The starting design was a 79-residue minibinder that laid two helices against a YqgF/RNase H-like domain-containing protein from an unclassified Quinella, possibly a single domain of that protein. All structures and binding outcomes here are computed predictions, and none came from an assay.

Target sequence: MFMGIDPGRDKCGVAVLTAAGDIKFQRVVATDDLADVLKNLAATFDVEAVILGDGTTHKAASEKISAAGLTFKLVDEKHTTEEARRLYWQKNPPRGWRRLLPTSMQVPPEPVDALVAEILVRRHLQTPQ

Starting binder sequence: SKKKLKIILKKTKKIQDELWKIFAPIMNKIYDYYYNNILKKYGDSKKKYKQLQKIFLFFYIIFIIILLIKVIKVIKEVL

Folding the sequences together gives this model.
Amino acid sequence: MFMGIDPGRDKCGVAVLTAAGDIKFQRVVATDDLADVLKNLAATFDVEAVILGDGTTHKAASEKISAAGLTFKLVDEKHTTEEARRLYWQKNPPRGWRRLLPTSMQVPPEPVDALVAEILVRRHLQTPQ
Amino acid sequence: SKKKLKIILKKTKKIQDELWKIFAPIMNKIYDYYYNNILKKYGDSKKKYKQLQKIFLFFYIIFIIILLIKVIKVIKEVL
């Protein structure tokens, strides 16, 4: 299984996917809780690799990943927010007044950090040779 | 006439598509900035999401105003 992390100052997106692309875990977690979450996920799933986004807080996250006994690969987060917005609306089609506006002109009402984490894993699964 | 209406509708669609090409990248940059500098902090609130949605709505209103101005010009040209 593969784990994706979108690191943040106060919160992180975390996703665990199978090589086939099935989601086994997907949550936004507090950064202060990340070390405990990683320890639990490493004990629960056979995590082969962690795909870590290269955001400004990735160094602190990498230390927590290594402390959990996991290896990681740093990847470019370029264009992940645009793709995360599209993925949000695909999974959560607009309802009510939101149907009156194009989704490109709308803000997802919920955090997309966990969707960014999913996108990082999916990009890795499409390119690993 | 029906011919004039078809011309106005066709040009209006073209103008709308051109405006989307300008506005979409701007909205993506605004979201990306807000996401990375505001929303990534723990403790996201409904207030922060409402503020960002108001910014998006403001730009959508500008989009509509520009579209209306250009469509009025098309109508005057077709007479």
């Amino acid at each position: 299984m593969f784990m994706g992390i979108d690191p943040g100052r106060d919160k992180c997106g975390v996703a665990v996917l199978t090589a086939a692309g099935d989601i086994k875990f997907q949550r936004v977690v507090a950064t202060d809780d990340l070390a405990d979450v990683l320890k639990n996920l490493a004990a629960t799933f056979d995590v082969e690799a962690v795909i870590l986004g290269d955001g400004t807080t990735h160094k602190a996250a990498s230390e927590k990943i290594s402390a959990a006994g996991l290896t990681f690969k740093l990847v470019d987060e370029k264009h992940t927010t645009e793709e995360a917005r599209r993925l949000y609306w695909q999974k959560n089609p607009p309802r009510g007044w939101r149907r009156l506006l194009p989704t490109s002109m709308q803000v997802p009402p919920e955090p997309v950090d966990a969707l960014v984490a999913e996108i990082l894993v999916r990009r890795h699964l499409q390119t690993p040779q | 006439s029906k011919k004039k209406l078809k011309i106005i509708l066709k040009k209006t669609k073209k103008i709308q598509d051109e405006l989307w090409k300008i506005f979409a990248p701007i909205m993506n940059k605004i979201y990306d900035y807000y996401y990375n500098n505001i929303l990534k902090k723990y403790g996201d609130s409904k207030k922060k999401y409402k503020q960002l949605q108001k910014i998006f709505l403001f730009f959508y209103i500008i989009f509509i105003i520009i579209l209306l101005i250009k469509v009025i010009k098309v109508i005057k040209e077709v007479l």

In helix 1 of the binder, W20 and M27 covered target M105, N28 hydrogen-bonded to target E82 and R85, and Y31 lay against target T81, R85 and P108. Further along, binder Y35 and K40 reached an acidic patch around target D6. Helix 2 set L52, Q53, F56 and Y60 against the target loop running from L101 to V107. Every mutation below was made in the binder.

## Variant 1: Y49→R

On this prediction, Y49→R would make binding stronger. The tyrosine, in helix 2, had only grazed the target loop. Arginine lay along target P109, E110 and P111 and hydrogen-bonded to the P109 backbone, while binder D44 gained backbone hydrogen bonds with target D10 and K11. These contacts apparently outweighed new like-charge approaches, including that of R49 to target K11. The variant became the running best.

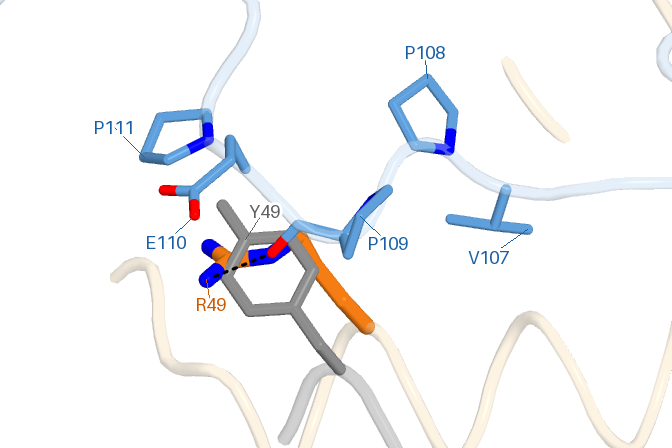
Y49→R beside target V107 to P111, with the old side chain gray, the new one orange and target residues blue. Throughout, dashed lines are the polar contacts of just the one model drawn; the text follows the consensus of the predictions, so the two can differ.

## Variant 2: D32→E

In silico, D32→E should leave affinity about the same. The longer acid in helix 1 traded a hydrogen bond with target T81 for one with the H79 backbone, while still resting against T81. The exchange seemed even, and it was not kept.

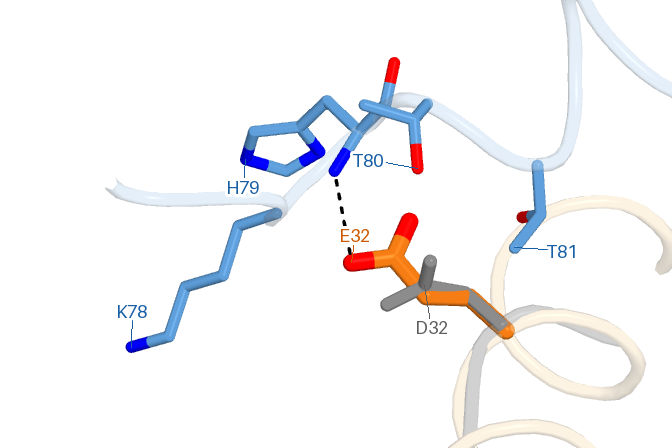
D32→E near target H79 and T81.

## Variant 3: Y60→Q

Carrying Y60→Q, the binder was predicted to bind much like the running best. The helix 2 tyrosine had covered target L101, P102 and M105. Glutamine retained L101 and hydrogen-bonded to the M105 backbone, and binder W20 shifted from M105 toward target P102 and S104. Polar bonding may have offset lost packing. The running best stood.

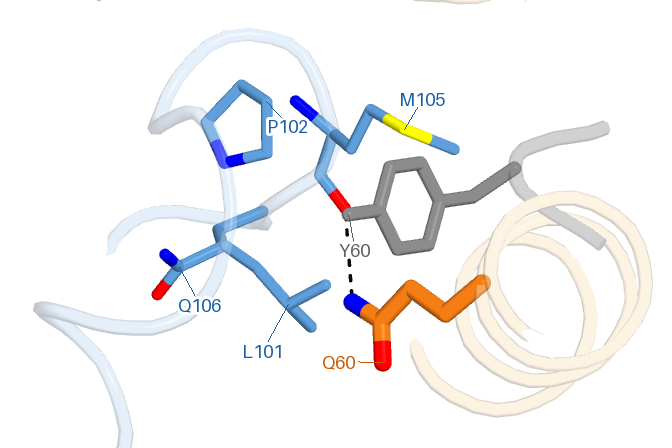
Y60→Q near target L101, P102 and M105.

## Variant 4: K40→H + Y42→D + F56→R

Computed against the running best, K40→H + Y42→D + F56→R was strongly negative for binding. Histidine lost the salt bridge to target D6, and position 42 remained peripheral. Arginine replaced a ring lying across target M105, Q106 and V107, and brought positive charge near target R85. That was a plausible cost, but the three effects could not be separated, and the set was dropped.

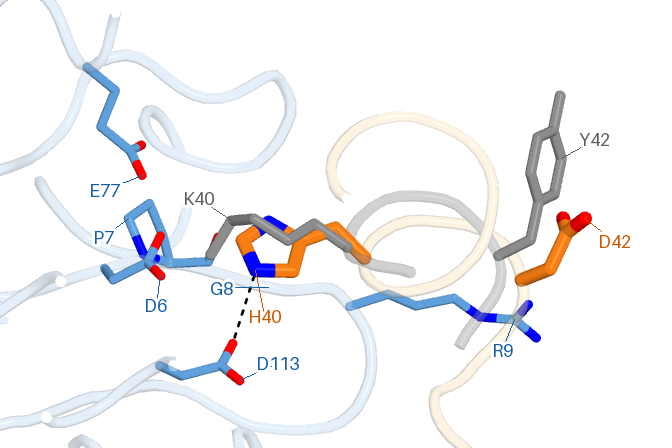
K40→H and Y42→D near target D6, R9 and D113.

## Variant 5: D32→Q

The D32→Q variant was predicted to engage the target about as strongly as the running best. Glutamine gave up the hydrogen bond to target T81 and made only glancing contact, suggesting that neither that bond nor the charge mattered much here. It was not retained.

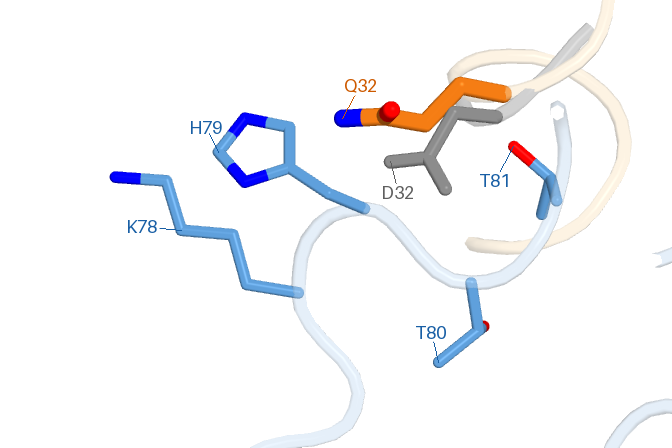
D32→Q near target H79 and T81.

## Variant 6: K40→H

With K40→H alone, modelled recognition of the target roughly equalled that of the running best. At this helix 1 site, histidine lost the target D6 salt bridge but kept the P7 and R9 backbone bonds and added a hydrogen bond to D113. The large loss in variant 4 therefore probably involved the other mutations. Lysine stayed.

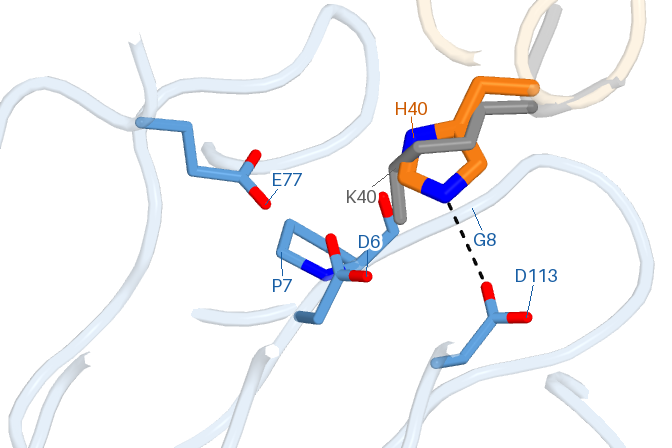
K40→H near target D6, P7 and D113.

## Variant 7: Q53→L

On this prediction, Q53→L would make little difference to binding. Leucine, in helix 2, kept contact with target V107 but lost W97 and could not repeat glutamine's hydrogen bonds to the M105 and V107 backbone. New packing elsewhere, including binder F23 against target M105, may have compensated. Glutamine was retained.

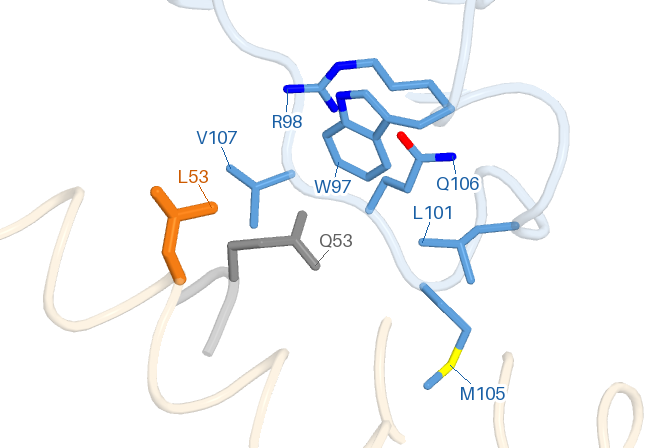
Q53→L near target W97, M105 and V107.

## Variant 8: Y31→T

In silico, Y31→T should lower affinity sharply. The tyrosine had reached from helix 1 to target T81, R85, V107 and P108, and short, branched threonine probably could not fill that space. The complex could not be modelled reliably, so the new contacts were unknown. The mutation was dropped.

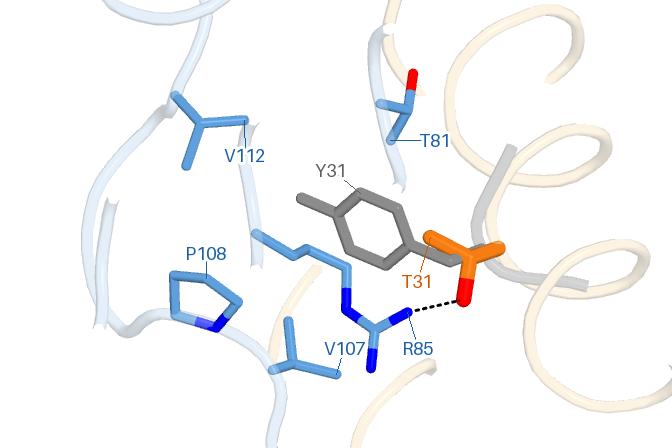
Y31→T with target T81, R85, V107 and P108.

## Variant 9: K40→L + G43→N + L52→I

Carrying K40→L + G43→N + L52→I, the binder was expected to bind far worse than the running best. Leucine could not reproduce lysine's salt bridge to target D6. The other mutations replaced a flexible loop glycine near target D10 and reshaped a side chain touching V107. With no dependable model of the complex, none could be singled out, and all were discarded.

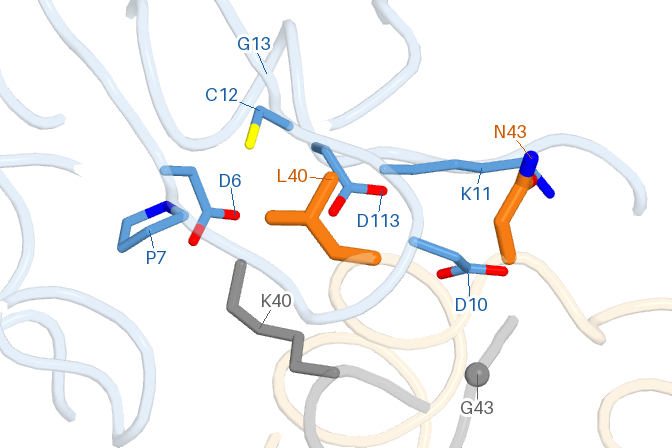
K40→L and G43→N, overlaid on the earlier design's pose, near target D6, D10 and K11.

## Variant 10: D32→E + G43→S + Y60→Q

Computed against the running best, D32→E + G43→S + Y60→Q was positive for binding. As in the single variants, E32 bonded to the target H79 backbone and Q60 to the M105 backbone. Serine merely brushed target D10. Since D32→E and Y60→Q had each been neutral, the gain might have come from the serine or from the combination, and the contacts did not settle which. All three were carried forward.

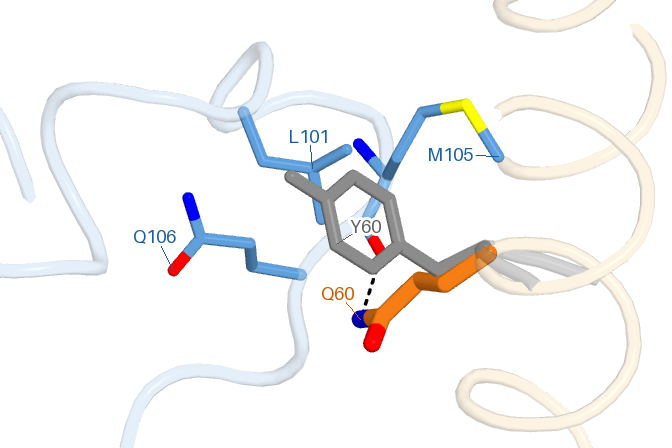
Y60→Q near target L101, M105 and Q106, with the old binder overlaid on the new pose.

## Variant 11: S43→Q

The S43→Q variant was predicted to engage the target less strongly than the running best. The larger loop residue made firmer contact with target D10, but binder K40 lost its bond to the target D6 backbone and its contact with P7. Extra bulk may have disturbed this neighboring anchor. Serine stayed.

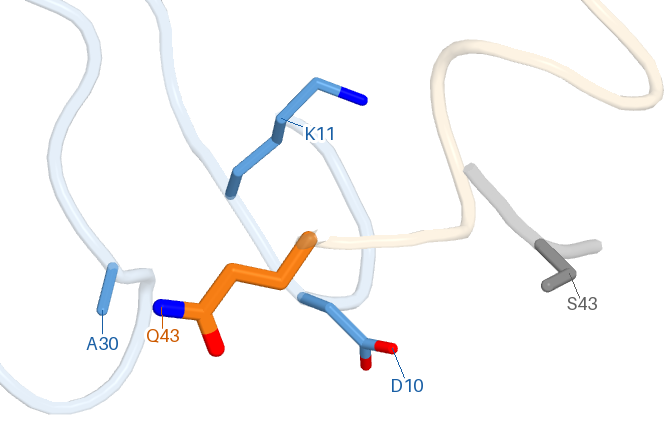
S43→Q near target D10 and K11, with the old binder overlaid on the new pose.

## Variant 12: Q60→M

In the Q60→M variant, modelled recognition was poorer than in the running best. Methionine lay against target L101 and M105 but lacked the backbone hydrogen bond, and binder W20 lost its bond to target S104. Tyrosine had matched glutamine earlier, so perhaps either a broad ring or a hydrogen bond served here, and methionine offered neither. It was not kept.

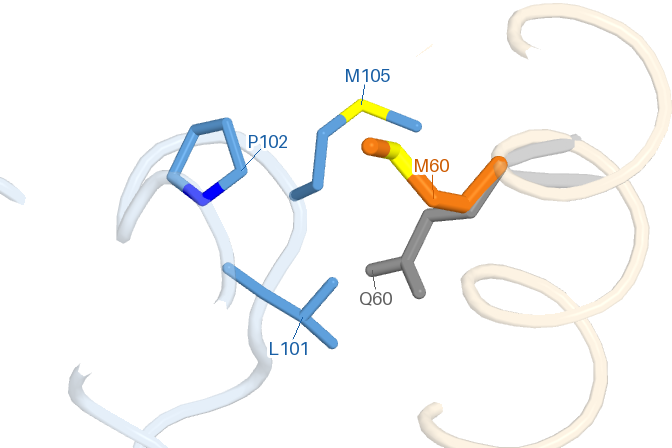
Q60→M near target L101, P102 and M105, with the old binder overlaid on the new pose.

## Variant 13: K40→H

On this prediction, K40→H would make binding much weaker. In the current running best, lysine formed salt bridges with both target D6 and D113 and bonded to the D6, R9 and K11 backbone. Histidine kept only hydrogen bonds to the two acids. A mutation tolerated in variant 6 had become costly, probably because the lysine now held a richer network. Lysine was retained.

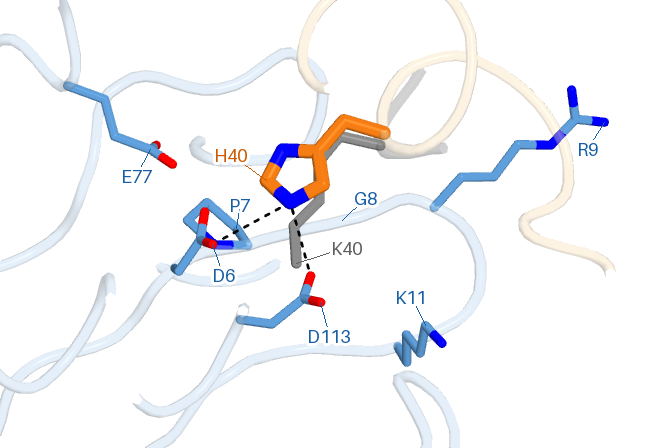
K40→H among target D6, R9, K11 and D113.

## Variant 14: W20→N

In silico, W20→N should raise affinity. Asparagine preserved the tryptophan's contact with target P102 and its hydrogen bond to S104. Elsewhere in helix 1, Q16 reached target P102 and E32 gained a hydrogen bond to target T81. The smaller side chain may have let the helix settle more favorably. This became the running best.

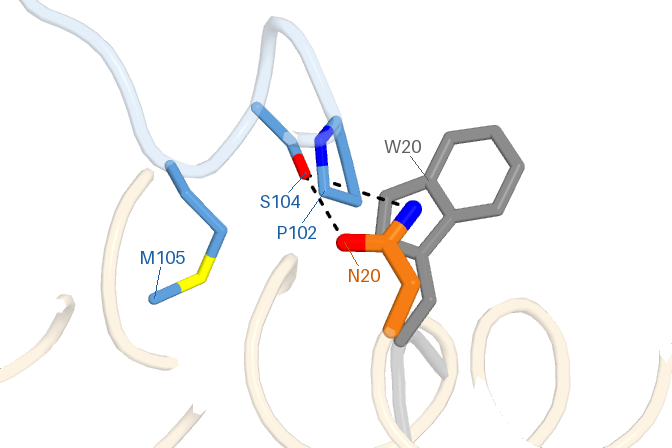
W20→N near target P102, S104 and M105.

## Variant 15: Y31→N

Carrying Y31→N, the binder was predicted to bind worse than the running best. Asparagine still touched target R85 but lost T81 and V112. Together with the threonine result, this suggested that the site needed the reach and surface of a large side chain. Tyrosine stayed.

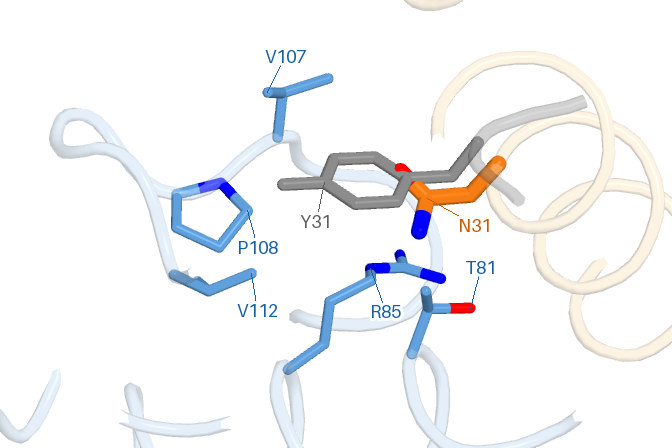
Y31→N near target T81, R85 and V112.

## Variant 16: N28→Y

Computed against the running best, N28→Y was essentially flat for binding. The helix 1 asparagine's hydrogen bonds to target E82 and R85 gave way to ring packing against E82, R85 and S104, apparently a fair exchange. It was not carried forward.

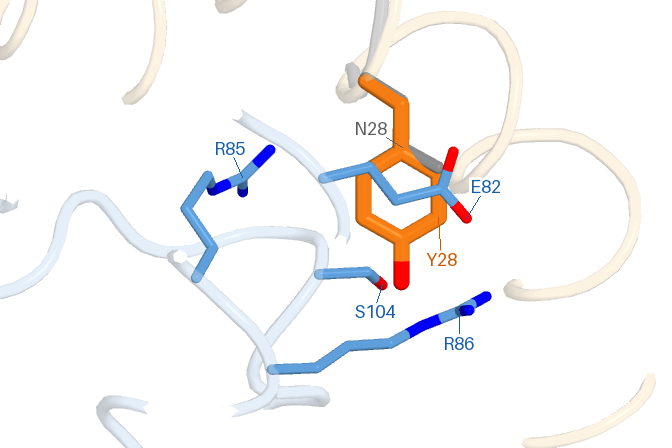
N28→Y near target E82, R85 and S104.

## Variant 17: N20→D + R49→Y + Q60→I

The N20→D + R49→Y + Q60→I variant was expected to engage the target less strongly than the running best. Aspartate kept asparagine's contacts. Tyrosine bonded to the target P108 and E110 backbone but lost the salt bridge that R49 had by now formed with target D113, and isoleucine lost the bond to the target M105 backbone. Both losses echoed earlier comparisons, although neither was isolated here. The set was dropped.

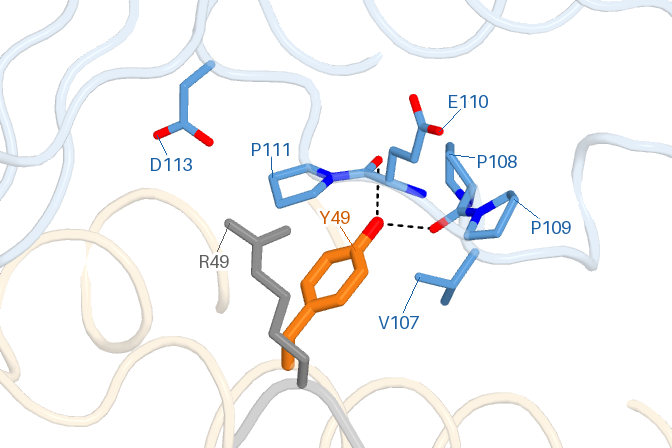
R49→Y beside target P108, E110, P111 and D113.

## The final design

The best design overall was variant 14, which carried W20→N + D32→E + G43→S + Y49→R + Y60→Q. Its predicted binding was far better than that of the starting design, and its interface was modelled with confidence.

Final binder sequence: SKKKLKIILKKTKKIQDELNKIFAPIMNKIYEYYYNNILKKYSDSKKKRKQLQKIFLFFQIIFIIILLIKVIKVIKEVL

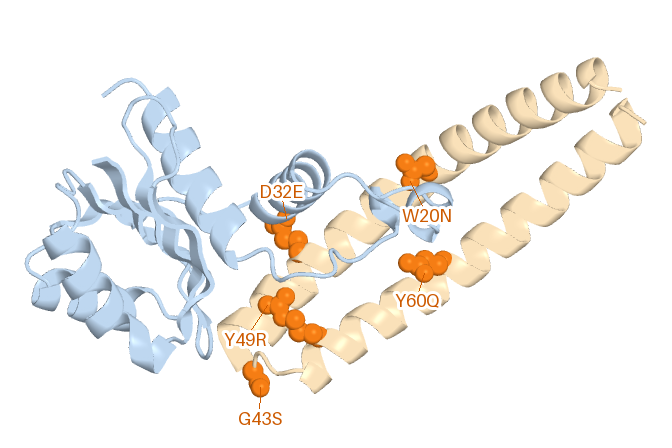
The final complex, with the target pale blue, the binder pale orange and the side chains that differ from the start as orange spheres.

The predictions favored a binder that combined charge pairing with nonpolar packing. The acidic patch at target D6 and D113 suited long, positive side chains, lysine at binder position 40 and arginine at 49. The surface formed by target T81, R85 and V112 suited a large ring at 31. Binder F23, M27, L52, F56, F63 and I64 covered the greasy target loop from L101 to V107, although none was varied alone. Along that loop, the models favored asparagine at 20 and glutamine at 60, which hydrogen-bonded to target S104 and the M105 backbone. Binder positions 28, 32 and 53 tolerated the single substitutions tried.

The predictions argued against shrinking binder Y31, enlarging S43 to glutamine, placing methionine at 60, or replacing K40 once it bridged both acids. Less certainly, they also disfavored a positive charge at binder position 56, next to target R85.